Q: A tryptophan on a helix, next to a loop rich in acidic residues, marks this site on an OmpA-like domain-containing protein from Chryseobacterium. The binder is an antibody Fv.

Target: MKVKDTFSLPDVNFIGGRHVWLPSGNSNLLRLLKILKENPSLEVELQGHICCDYDNFDGEDADLGTFNLSWTRANAIKEFLLKQGIESTRIKVSGLGHLNPVIYPEITESDRMKNRRVELVLLNK

Starting design: VH: QVQLQQSGPELVRPGVSVKISCKGSGYTFTDYNIHWVKQSHAKSLEWIGVFLLKQGYINYNQKFKGRATMTVDKSSSTAYMELARLTSEDSAIYYCARSLTPLVGYLGMAYWGQGTSVTVSS VL: DIVLTQSPASLAVSLGQRATISCRASESLEKADINRLNWFQQKPGQPPKLLISAASTLASGVPARFIGSGSGTDFSLNIHPVEEDDTAMYFCQQARRRQRTFGGGTKLEIK

Folding the sequences together gives this model.
């Protein structure tokens, strides 16, 4: 990665109401990890998103009982990276709630799953 | 140890605002959530809202939305709650309280300030 | 909002006996296998003190004679044996919904 762009982490999608990602995202998280290890000065922001629940800014995290699900999704990925040795100062986390859907309106479960995501922003300028 | 120190009593007239401070010490202030709770003379506790400091999120009780404003000053480890357009119904003791743990939101409020008495004279 | 109904509104209990305080919720407080009800004690002139988290988990420094139980919509706080220091108001509080709410309180007196 050489460009300061925003992009979705491919296939890193979440179980509804939870900050647990589906196994299909594991390979792309390991690829992200490799890039971060090979580029020690790289800093990123993880931006979490939810589907649904358009009555409120953000949804319930069923496990934590907080109403910041988009943030807890991004934080779950940060915690994974920290466990693998990445410095905390290199990873920022934000929760964008339902403000930036990739699909709207959501008609199918596939549409909803696409919105349950984390996006990556390269912070080095 | 963990301590929440609130500002002193307020005696105010109807229609004005009051701003209450809550200074946290003995822990990493930005790692935990701060709740605000009203206690009226009627033996009742009312939740005003919560500030999720790490995330910058605020969840207000609908009864107080538009009148209550929660802010923090991270450099001084101080949380604030401002309540506008006061009436006699707002005369109460106001507490700040810290969550038990950094992330889990359902385990209650483990550490409380001493309370700030607000009296709205008619 | 979830309504929490406490009963009795007050009770008087002799030293060494059992006090039982009930809290009934207008809807289930269970989410992800956790009953999201907390208990607080408040002595005169003091802020509330957390006694029990998540229906039955004893808070740090709270004596084991405080026992929380229940699930779904029906919860209780038992104090046995009751001691002089237990004179206080007791509140249940739910954390199931975004809008946190408290019960109306139960006054316990020692006779």
């Amino acid at each position: 990665m050489k460009v300061k762009d925003t992009f979705s982490l491919p296939d890193v999608n979440f179980i509804g109401g939870r900050h647990v990602w589906l196994p299909s995202g594991n390979s792309n998280l390991l690829r992200l990890l490799k890039i971060l290890k090979e580029n020690p000065s790289l800093e990123v922001e993880l931006q979490g998103h939810i589907c649904c629940d358009y009555d409120n800014f953000d949804g319930e995290d069923a496990d934590l009982g907080t109403f910041n699900l988009s943030w807890t999704r991004a934080n779950a990925i940060k915690e994974f990276l920290l466990k693998q040795g990445i410095e905390s100062t290199r990873i920022k986390v934000s929760g964008l709630g339902h403000l930036n859907p990739v699909i709207y309106p959501e008609i199918t479960e596939s549409d909803r799953m696409k919105n349950r995501r984390v996006e990556l922003v390269l912070l080095n300028k | 140890q963990v301590q929440l120190q609130q500002s002193g009593p307020e005696l105010v007239r109807p229609g004005v605002s009051v701003k209450i401070s809550c200074k946290g010490s003995g822990y990493t202030f930005t790692d935990y959530n701060i709740h605000w709770v009203k206690q009226s003379h009627a033996k009742s506790l009312e939740w005003i809202g919560v500030f999720l400091l790490k995330q910058g999120y605020i969840n207000y009780n609908q009864k107080f939305k538009g009148r209550a404003t929660m802010t923090v000053d991270k450099s001084s480890s101080t949380a604030y709650m401002e309540l506008a357009r006061l009436t006699s119904e707002d005369s109460a003791i106001y507490y700040c309280a810290r969550s038990l743990t950094p992330l889990v939101g359902y385990l209650g409020m483990a550490y409380w300030g001493q309370g700030t008495s607000v009296t709205v004279s008619s | 909002d979830i309504v929490l109904t406490q009963s009795p509104a007050s009770l008087a209990v002799s030293l060494g006996q059992r006090a039982t305080i009930s809290c009934r919720a207008s809807e289930s407080l269970e989410k992800a296998d956790i009953n999201r009800l907390n208990w607080f004690q408040q002595k005169p002139g003091q802020p509330p003190k957390l006694l029990i988290s998540a229906a039955s988990t004893l808070a740090s420094g709270v004596p084991a004679r405080f026992i929380g139980s229940g699930s779904g919509t029906d919860f209780s706080l038992n104090i046995h044996p009751v001691e002089e220091d237990d004179t206080a108001m007791y509140f249940c509080q739910q954390a199931r919904r975004r809008q946190r709410t408290f019960g109306g309180g139960t006054k316990l007196e020692i006779k």

How should I read the results?

A: Structures and binding outcomes alike are computational estimates, and none has been measured. Numbering runs sequentially along each chain, not by an antibody scheme. Binder residues carry VH or VL; all others are the target's.

Q: Does alanine in place of VH Tyr106, with lysines in place of VL Arg97 and VL Arg100, reduce affinity?

A: Yes, predicted affinity falls sharply, so the starting design stays. VH Tyr106 in CDR-H3 lies against Leu64; in CDR-L3, VL Arg100 hydrogen-bonds to the Gly65 backbone and VL Arg97 grazes Phe67. The mutant cannot be placed reliably, and no single mutation can be blamed.

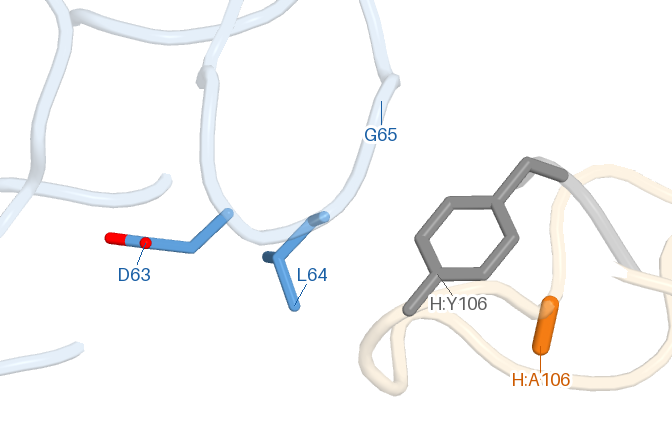
Alanine in place of VH Tyr106 near Asp63, Leu64 and Gly65, with the old side chain gray, the new one orange and target residues blue. Only one of the repeated predictions is pictured each time, with dashes for its possible hydrogen bonds; a bond that most other predictions lack is treated as absent in the text.

Q: How would you characterise proline in place of VH Tyr106?

A: Predicted binding is greatly impaired, and the mutant is dropped. No dependable complex emerges. Proline removes the aromatic ring from Leu64 and restricts the backbone, and either could be responsible.

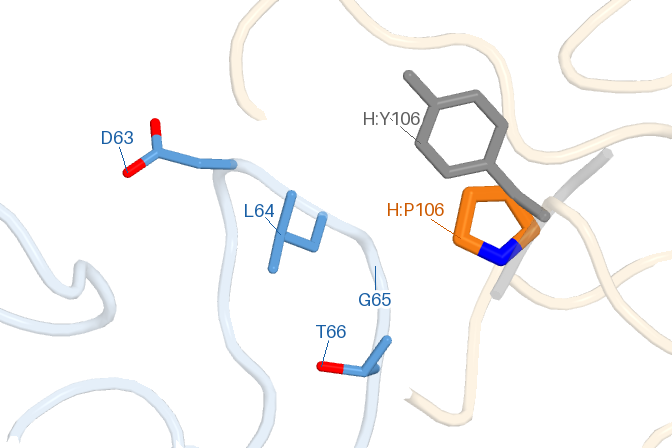
Proline in place of VH Tyr106, with target residues Asp63 to Thr66.

Q: Do proline in place of VH Lys54, glycine in place of VH Gln55 and isoleucine in place of VH Val104 improve binding, or are they a liability?

A: They improve predicted binding, making this the running best. In CDR-H2, proline rests against Trp71 as lysine did, while glycine gives up most of glutamine's contact with it. In CDR-H3, isoleucine only brushes Leu64, like valine. A proline-glycine pair may favor a turn that suits the tryptophan's flat ring, but the three effects cannot be separated.

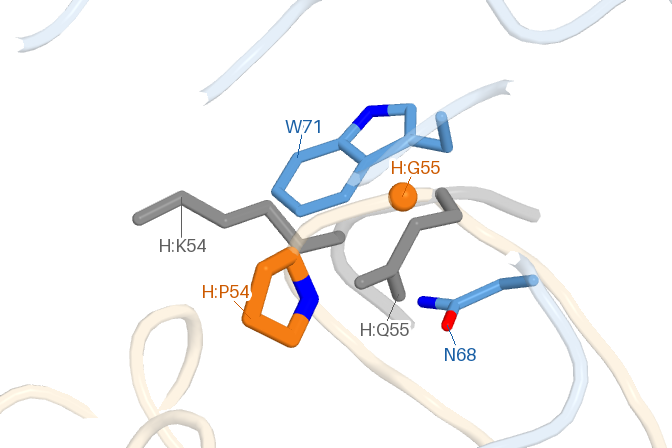
Proline in place of VH Lys54 and glycine in place of VH Gln55, with Asn68 and Trp71.

Q: Does glycine in place of VH Leu103 enhance affinity over the running best?

A: No, predicted affinity is diminished, so leucine stays. This CDR-H3 leucine nestles against Leu64 and Trp71, whereas glycine just skims Leu64 and Thr66. A salt bridge from VL Lys31 to Glu60 also disappears. Glycine may leave the loop too flexible.

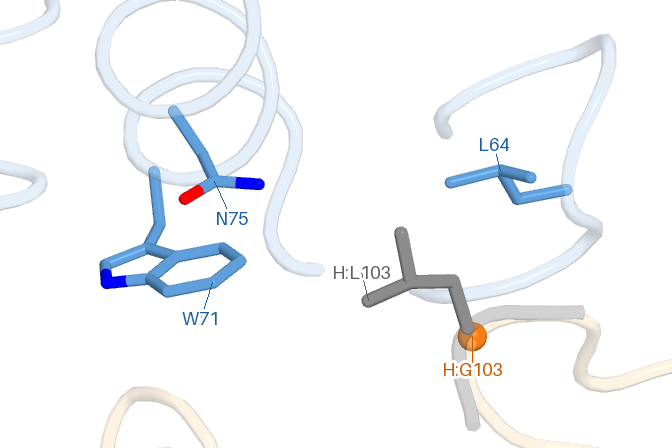
Glycine in place of VH Leu103, with Leu64, Trp71 and Asn75.

Q: Is affinity reduced by arginine in place of VH Tyr106, histidine in place of VL Arg98 and leucine in place of VL Arg100?

A: Yes, computed affinity drops steeply, and none is kept. In the running best, VL Arg98 lies along Asn56 and Phe67 and hydrogen-bonds to the Asp58 backbone. The mutant replaces it along with side chains that hold Leu64 and Gly65, and has no credible bound arrangement.

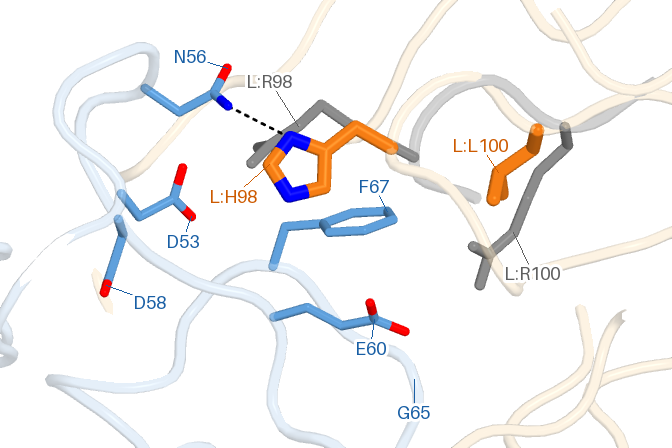
Histidine in place of VL Arg98 and leucine in place of VL Arg100, with Asn56, Asp58, Gly65 and Phe67.

Q: What is the binding outcome of phenylalanine in place of VH Tyr106?

A: Predicted binding is essentially unchanged, and tyrosine stays. Both rings sit against Leu64, which suggests that the hydrophobic ring does the work and the hydroxyl adds little.

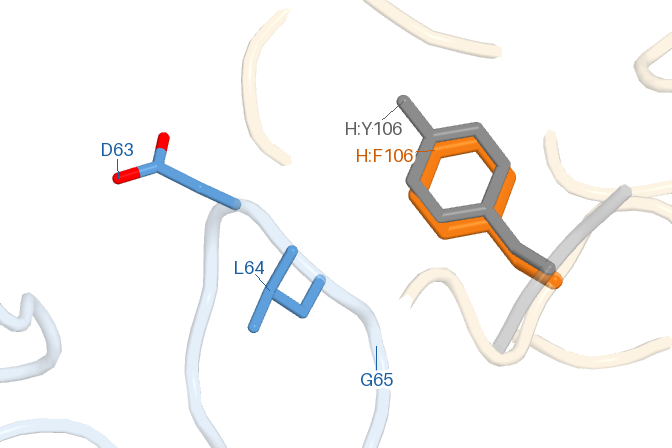
Phenylalanine in place of VH Tyr106, with Asp63, Leu64 and Gly65.

Q: Is leucine in place of VL Arg96 an improvement or a liability?

A: It's a predicted liability and is discarded. This CDR-L3 arginine forms a salt bridge with Glu60, while leucine hardly reaches Glu60 or Phe67. VL Lys31 gains packing against Glu60, apparently too little to replace the charge pair.

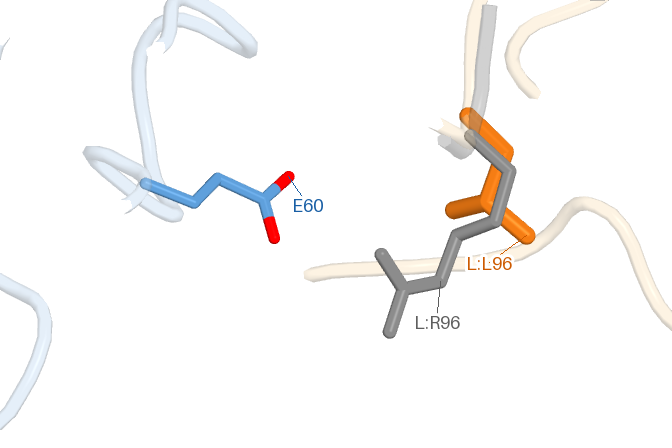
Leucine in place of VL Arg96, with Glu60.

Q: Does the mutant with asparagine in place of VH Tyr57 show enhanced affinity?

A: Yes, modelled affinity is enhanced, and it becomes the running best. The CDR-H2 tyrosine touches Phe57, Asp58, Asn68 and Trp71 of the target, and hydrogen-bonds to Asp58, Ser70 and the Gly95 backbone. Asparagine keeps only the Asn68 contact and adds a hydrogen bond to the Phe67 backbone. The contacts alone don't explain the gain; perhaps a small polar residue fits more comfortably.

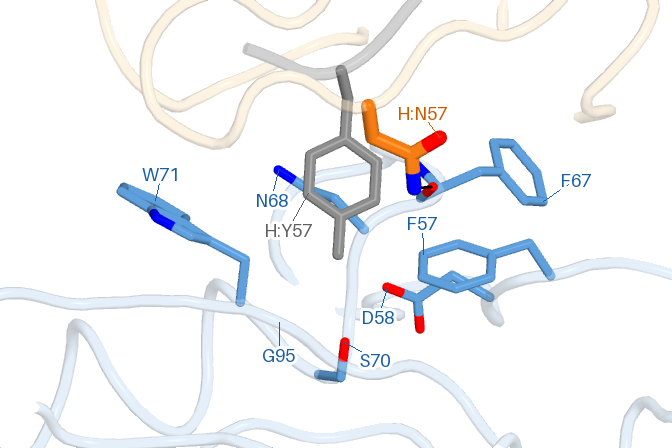
Asparagine in place of VH Tyr57, with target residues including Asp58, Phe67, Asn68 and Trp71.

Q: How does binding fare with glycine in place of VH Ser99?

A: It is predicted to be about the same, so serine stays. Neither residue makes lasting contact with the target from this CDR-H3 position.

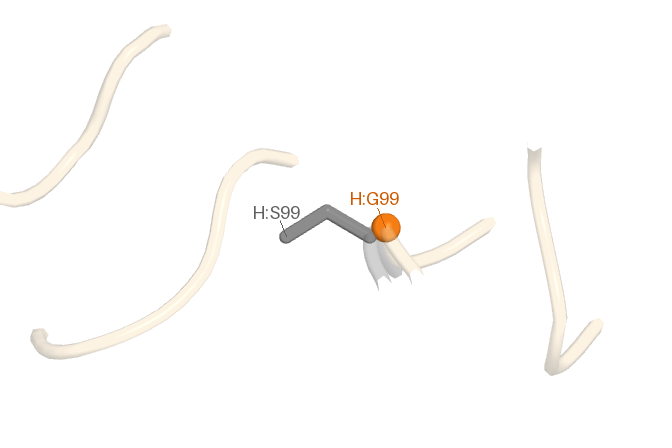
Glycine in place of VH Ser99, with no target residue near enough to draw.

Q: Does glutamine in place of VL Arg97 reduce affinity?

A: No, computed affinity seems steady, and arginine is retained. Both merely graze Phe67, so this charge appears dispensable.

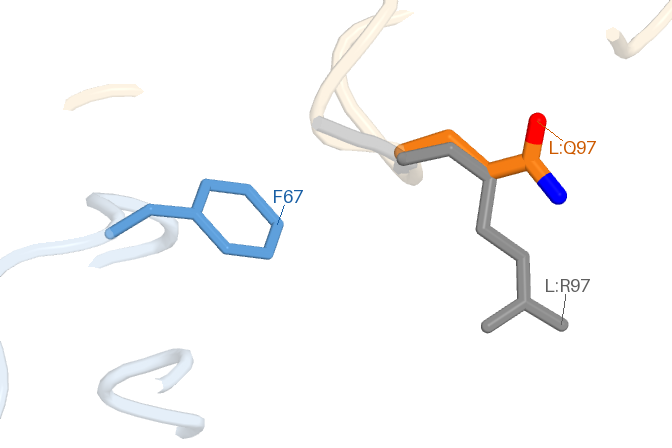
Glutamine in place of VL Arg97, with Phe67.

Q: Characterise the mutant with asparagine in place of VH Gly55, tyrosine in place of VH Asn57 and glycine in place of VL Arg98.

A: Predicted binding is severely impaired, and the running best stands. The mutations add a side chain near Trp71, undo the helpful asparagine, and remove an arginine that holds Asn56, Asp58 and Phe67 and here also forms a salt bridge with Asp53. The modelled complex is too uncertain to apportion the damage.

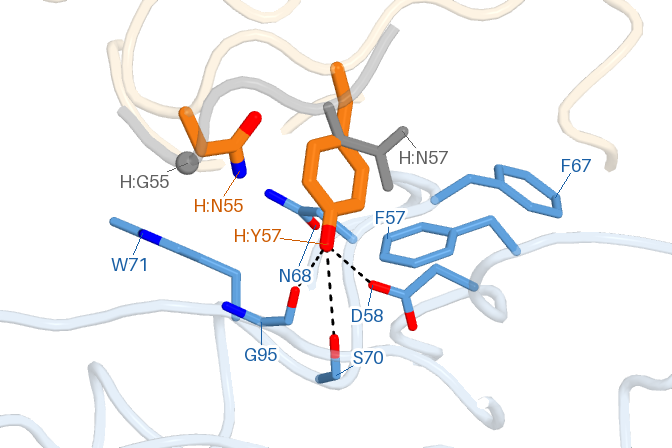
Tyrosine in place of VH Asn57 and asparagine in place of VH Gly55, with Phe67, Asn68 and Trp71.

Q: Do isoleucine in place of VH Leu103, threonine in place of VL Arg36 and glutamine in place of VL Arg98 help or hurt?

A: They are a large predicted liability and are set aside. They alter the residue lying against Leu64 and Trp71, the CDR-L1 arginine that hydrogen-bonds to the Ala62 backbone, and the CDR-L3 arginine that reaches Asp53 and Asp58. Shorter side chains may not span the arginines' distances, though no trustworthy placement shows this.

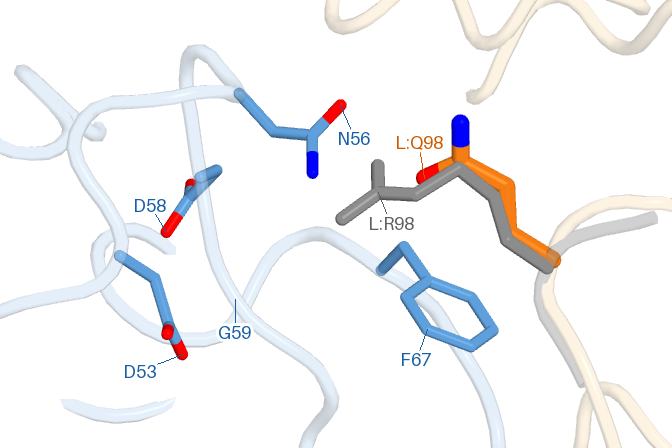
Glutamine in place of VL Arg98, with Asp53, Asn56, Asp58 and Phe67.

Q: Is affinity enhanced with aspartate in place of VH Gly56, threonine in place of VH Asn57 and glutamate in place of VH Leu103?

A: Yes, expected affinity is enhanced, and all three enter the running best. VH position 56 has no stable target contact before or after. Threonine stays against Asn68, while the hydrogen bond to the Phe67 backbone passes to VH Asn59. Glutamate loses leucine's packing and just skims Leu64 and Thr66, so that packing seems inessential here. The contacts don't reveal which mutation helps.

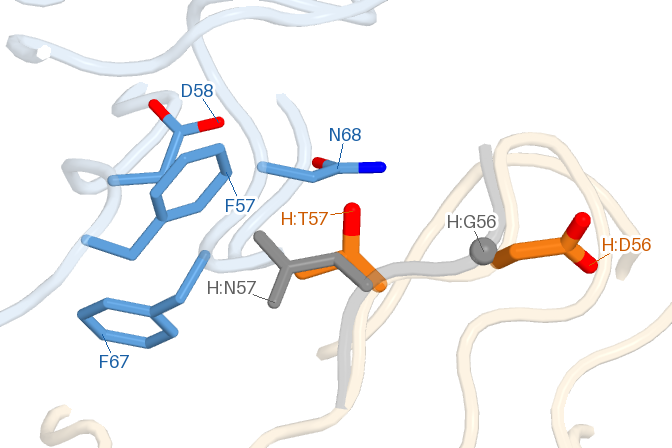
Threonine in place of VH Asn57 and aspartate in place of VH Gly56, with the target's Phe57, Asp58, Phe67 and Asn68.

Q: Does glycine in place of VL Arg98, on its own, reduce affinity?

A: Yes, predicted affinity decreases greatly, so arginine stays. Glycine keeps only a faint touch on Phe67, losing the Asn56 packing and the Asp58 backbone bond. This isolates the arginine, which probably supplies both a long packing surface and a hydrogen-bonding tip suited to an acidic loop.

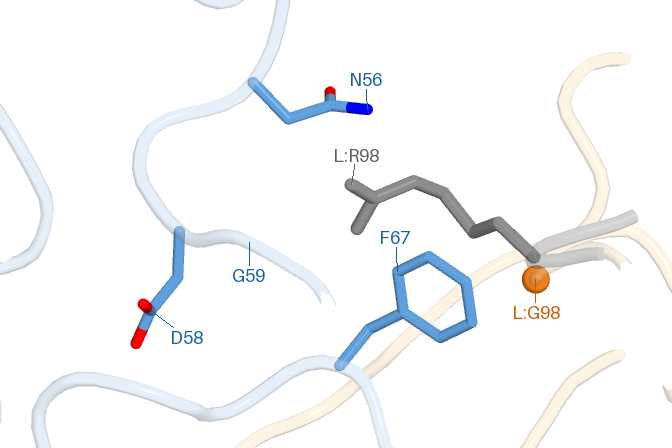
Glycine in place of VL Arg98, with Asn56, Asp58, Gly59 and Phe67.

Q: What is the outcome of glycine in place of VH Asn59, alanine in place of VH Gly105 and leucine in place of VL Arg98?

A: Computed binding is far weaker, and the mutant is rejected. The original residues all hydrogen-bond to target backbone, at Phe67, Leu64 and Asp58 respectively, VH Gly105 through its own backbone. Alanine might crowd that close approach, but there is no reliable structure, and losing the arginine could suffice.

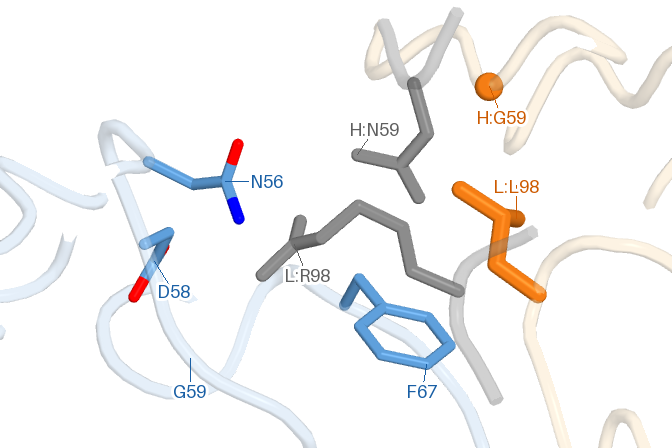
Leucine in place of VL Arg98 and glycine in place of VH Asn59, with Asn56, Asp58 and Phe67.

Q: Are glutamine in place of VH Leu52, isoleucine in place of VL Arg36 and asparagine in place of VL Arg100 an improvement or a liability?

A: They are a major predicted liability, and the running best holds. The CDR-H2 leucine sits against Thr66 and Asn68, and the arginines bond to the Ala62 and Gly65 backbones. Isoleucine's side chain cannot hydrogen-bond and asparagine may be too short, but the mutant's own contacts are unresolved.

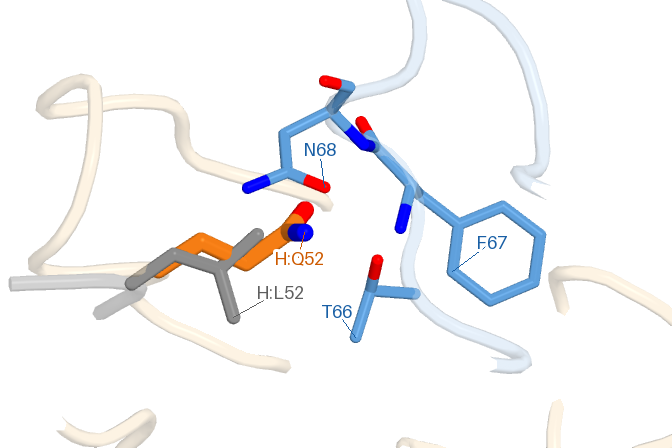
Glutamine in place of VH Leu52, with Thr66, Phe67 and Asn68.

Q: Which design is best overall?

A: The one carrying VH Pro54, VH Gly55, VH Asp56, VH Thr57, VH Glu103 and VH Ile104, with VL unchanged. Its predicted binding is far better than the starting design's, and its interface is modelled with confidence.

Final design: VH: QVQLQQSGPELVRPGVSVKISCKGSGYTFTDYNIHWVKQSHAKSLEWIGVFLLPGDTINYNQKFKGRATMTVDKSSSTAYMELARLTSEDSAIYYCARSLTPEIGYLGMAYWGQGTSVTVSS VL: DIVLTQSPASLAVSLGQRATISCRASESLEKADINRLNWFQQKPGQPPKLLISAASTLASGVPARFIGSGSGTDFSLNIHPVEEDDTAMYFCQQARRRQRTFGGGTKLEIK

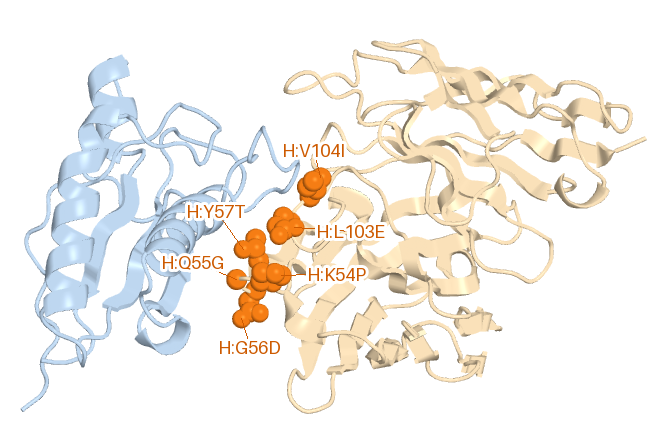
The whole final complex, with the target pale blue, the binder pale orange and side chains that differ from the start as orange spheres.

Q: What does this target want from a binder?

A: The predictions favor long, positively charged VL side chains along the acidic loop, above all VL Arg98 at Asn56, Asp58 and Phe67, then VL Arg96 at Glu60. They also favor an aromatic ring at VH position 106 against Leu64 and a small polar residue at VH position 57 beside Asn68.

The best model also has VH Pro54 on Trp71, VH Leu52 on Thr66 and Asn68, VL Lys31 paired with Glu60, and hydrogen bonds to target backbone from VH Asn59, VH Gly105, VL Arg36 and VL Arg100, though no mutant tests these individually.

The predictions argue against stripping the side chain from VL Arg98, trading the charge of VL Arg96 for leucine, or putting proline at VH position 106 or glycine at VH position 103.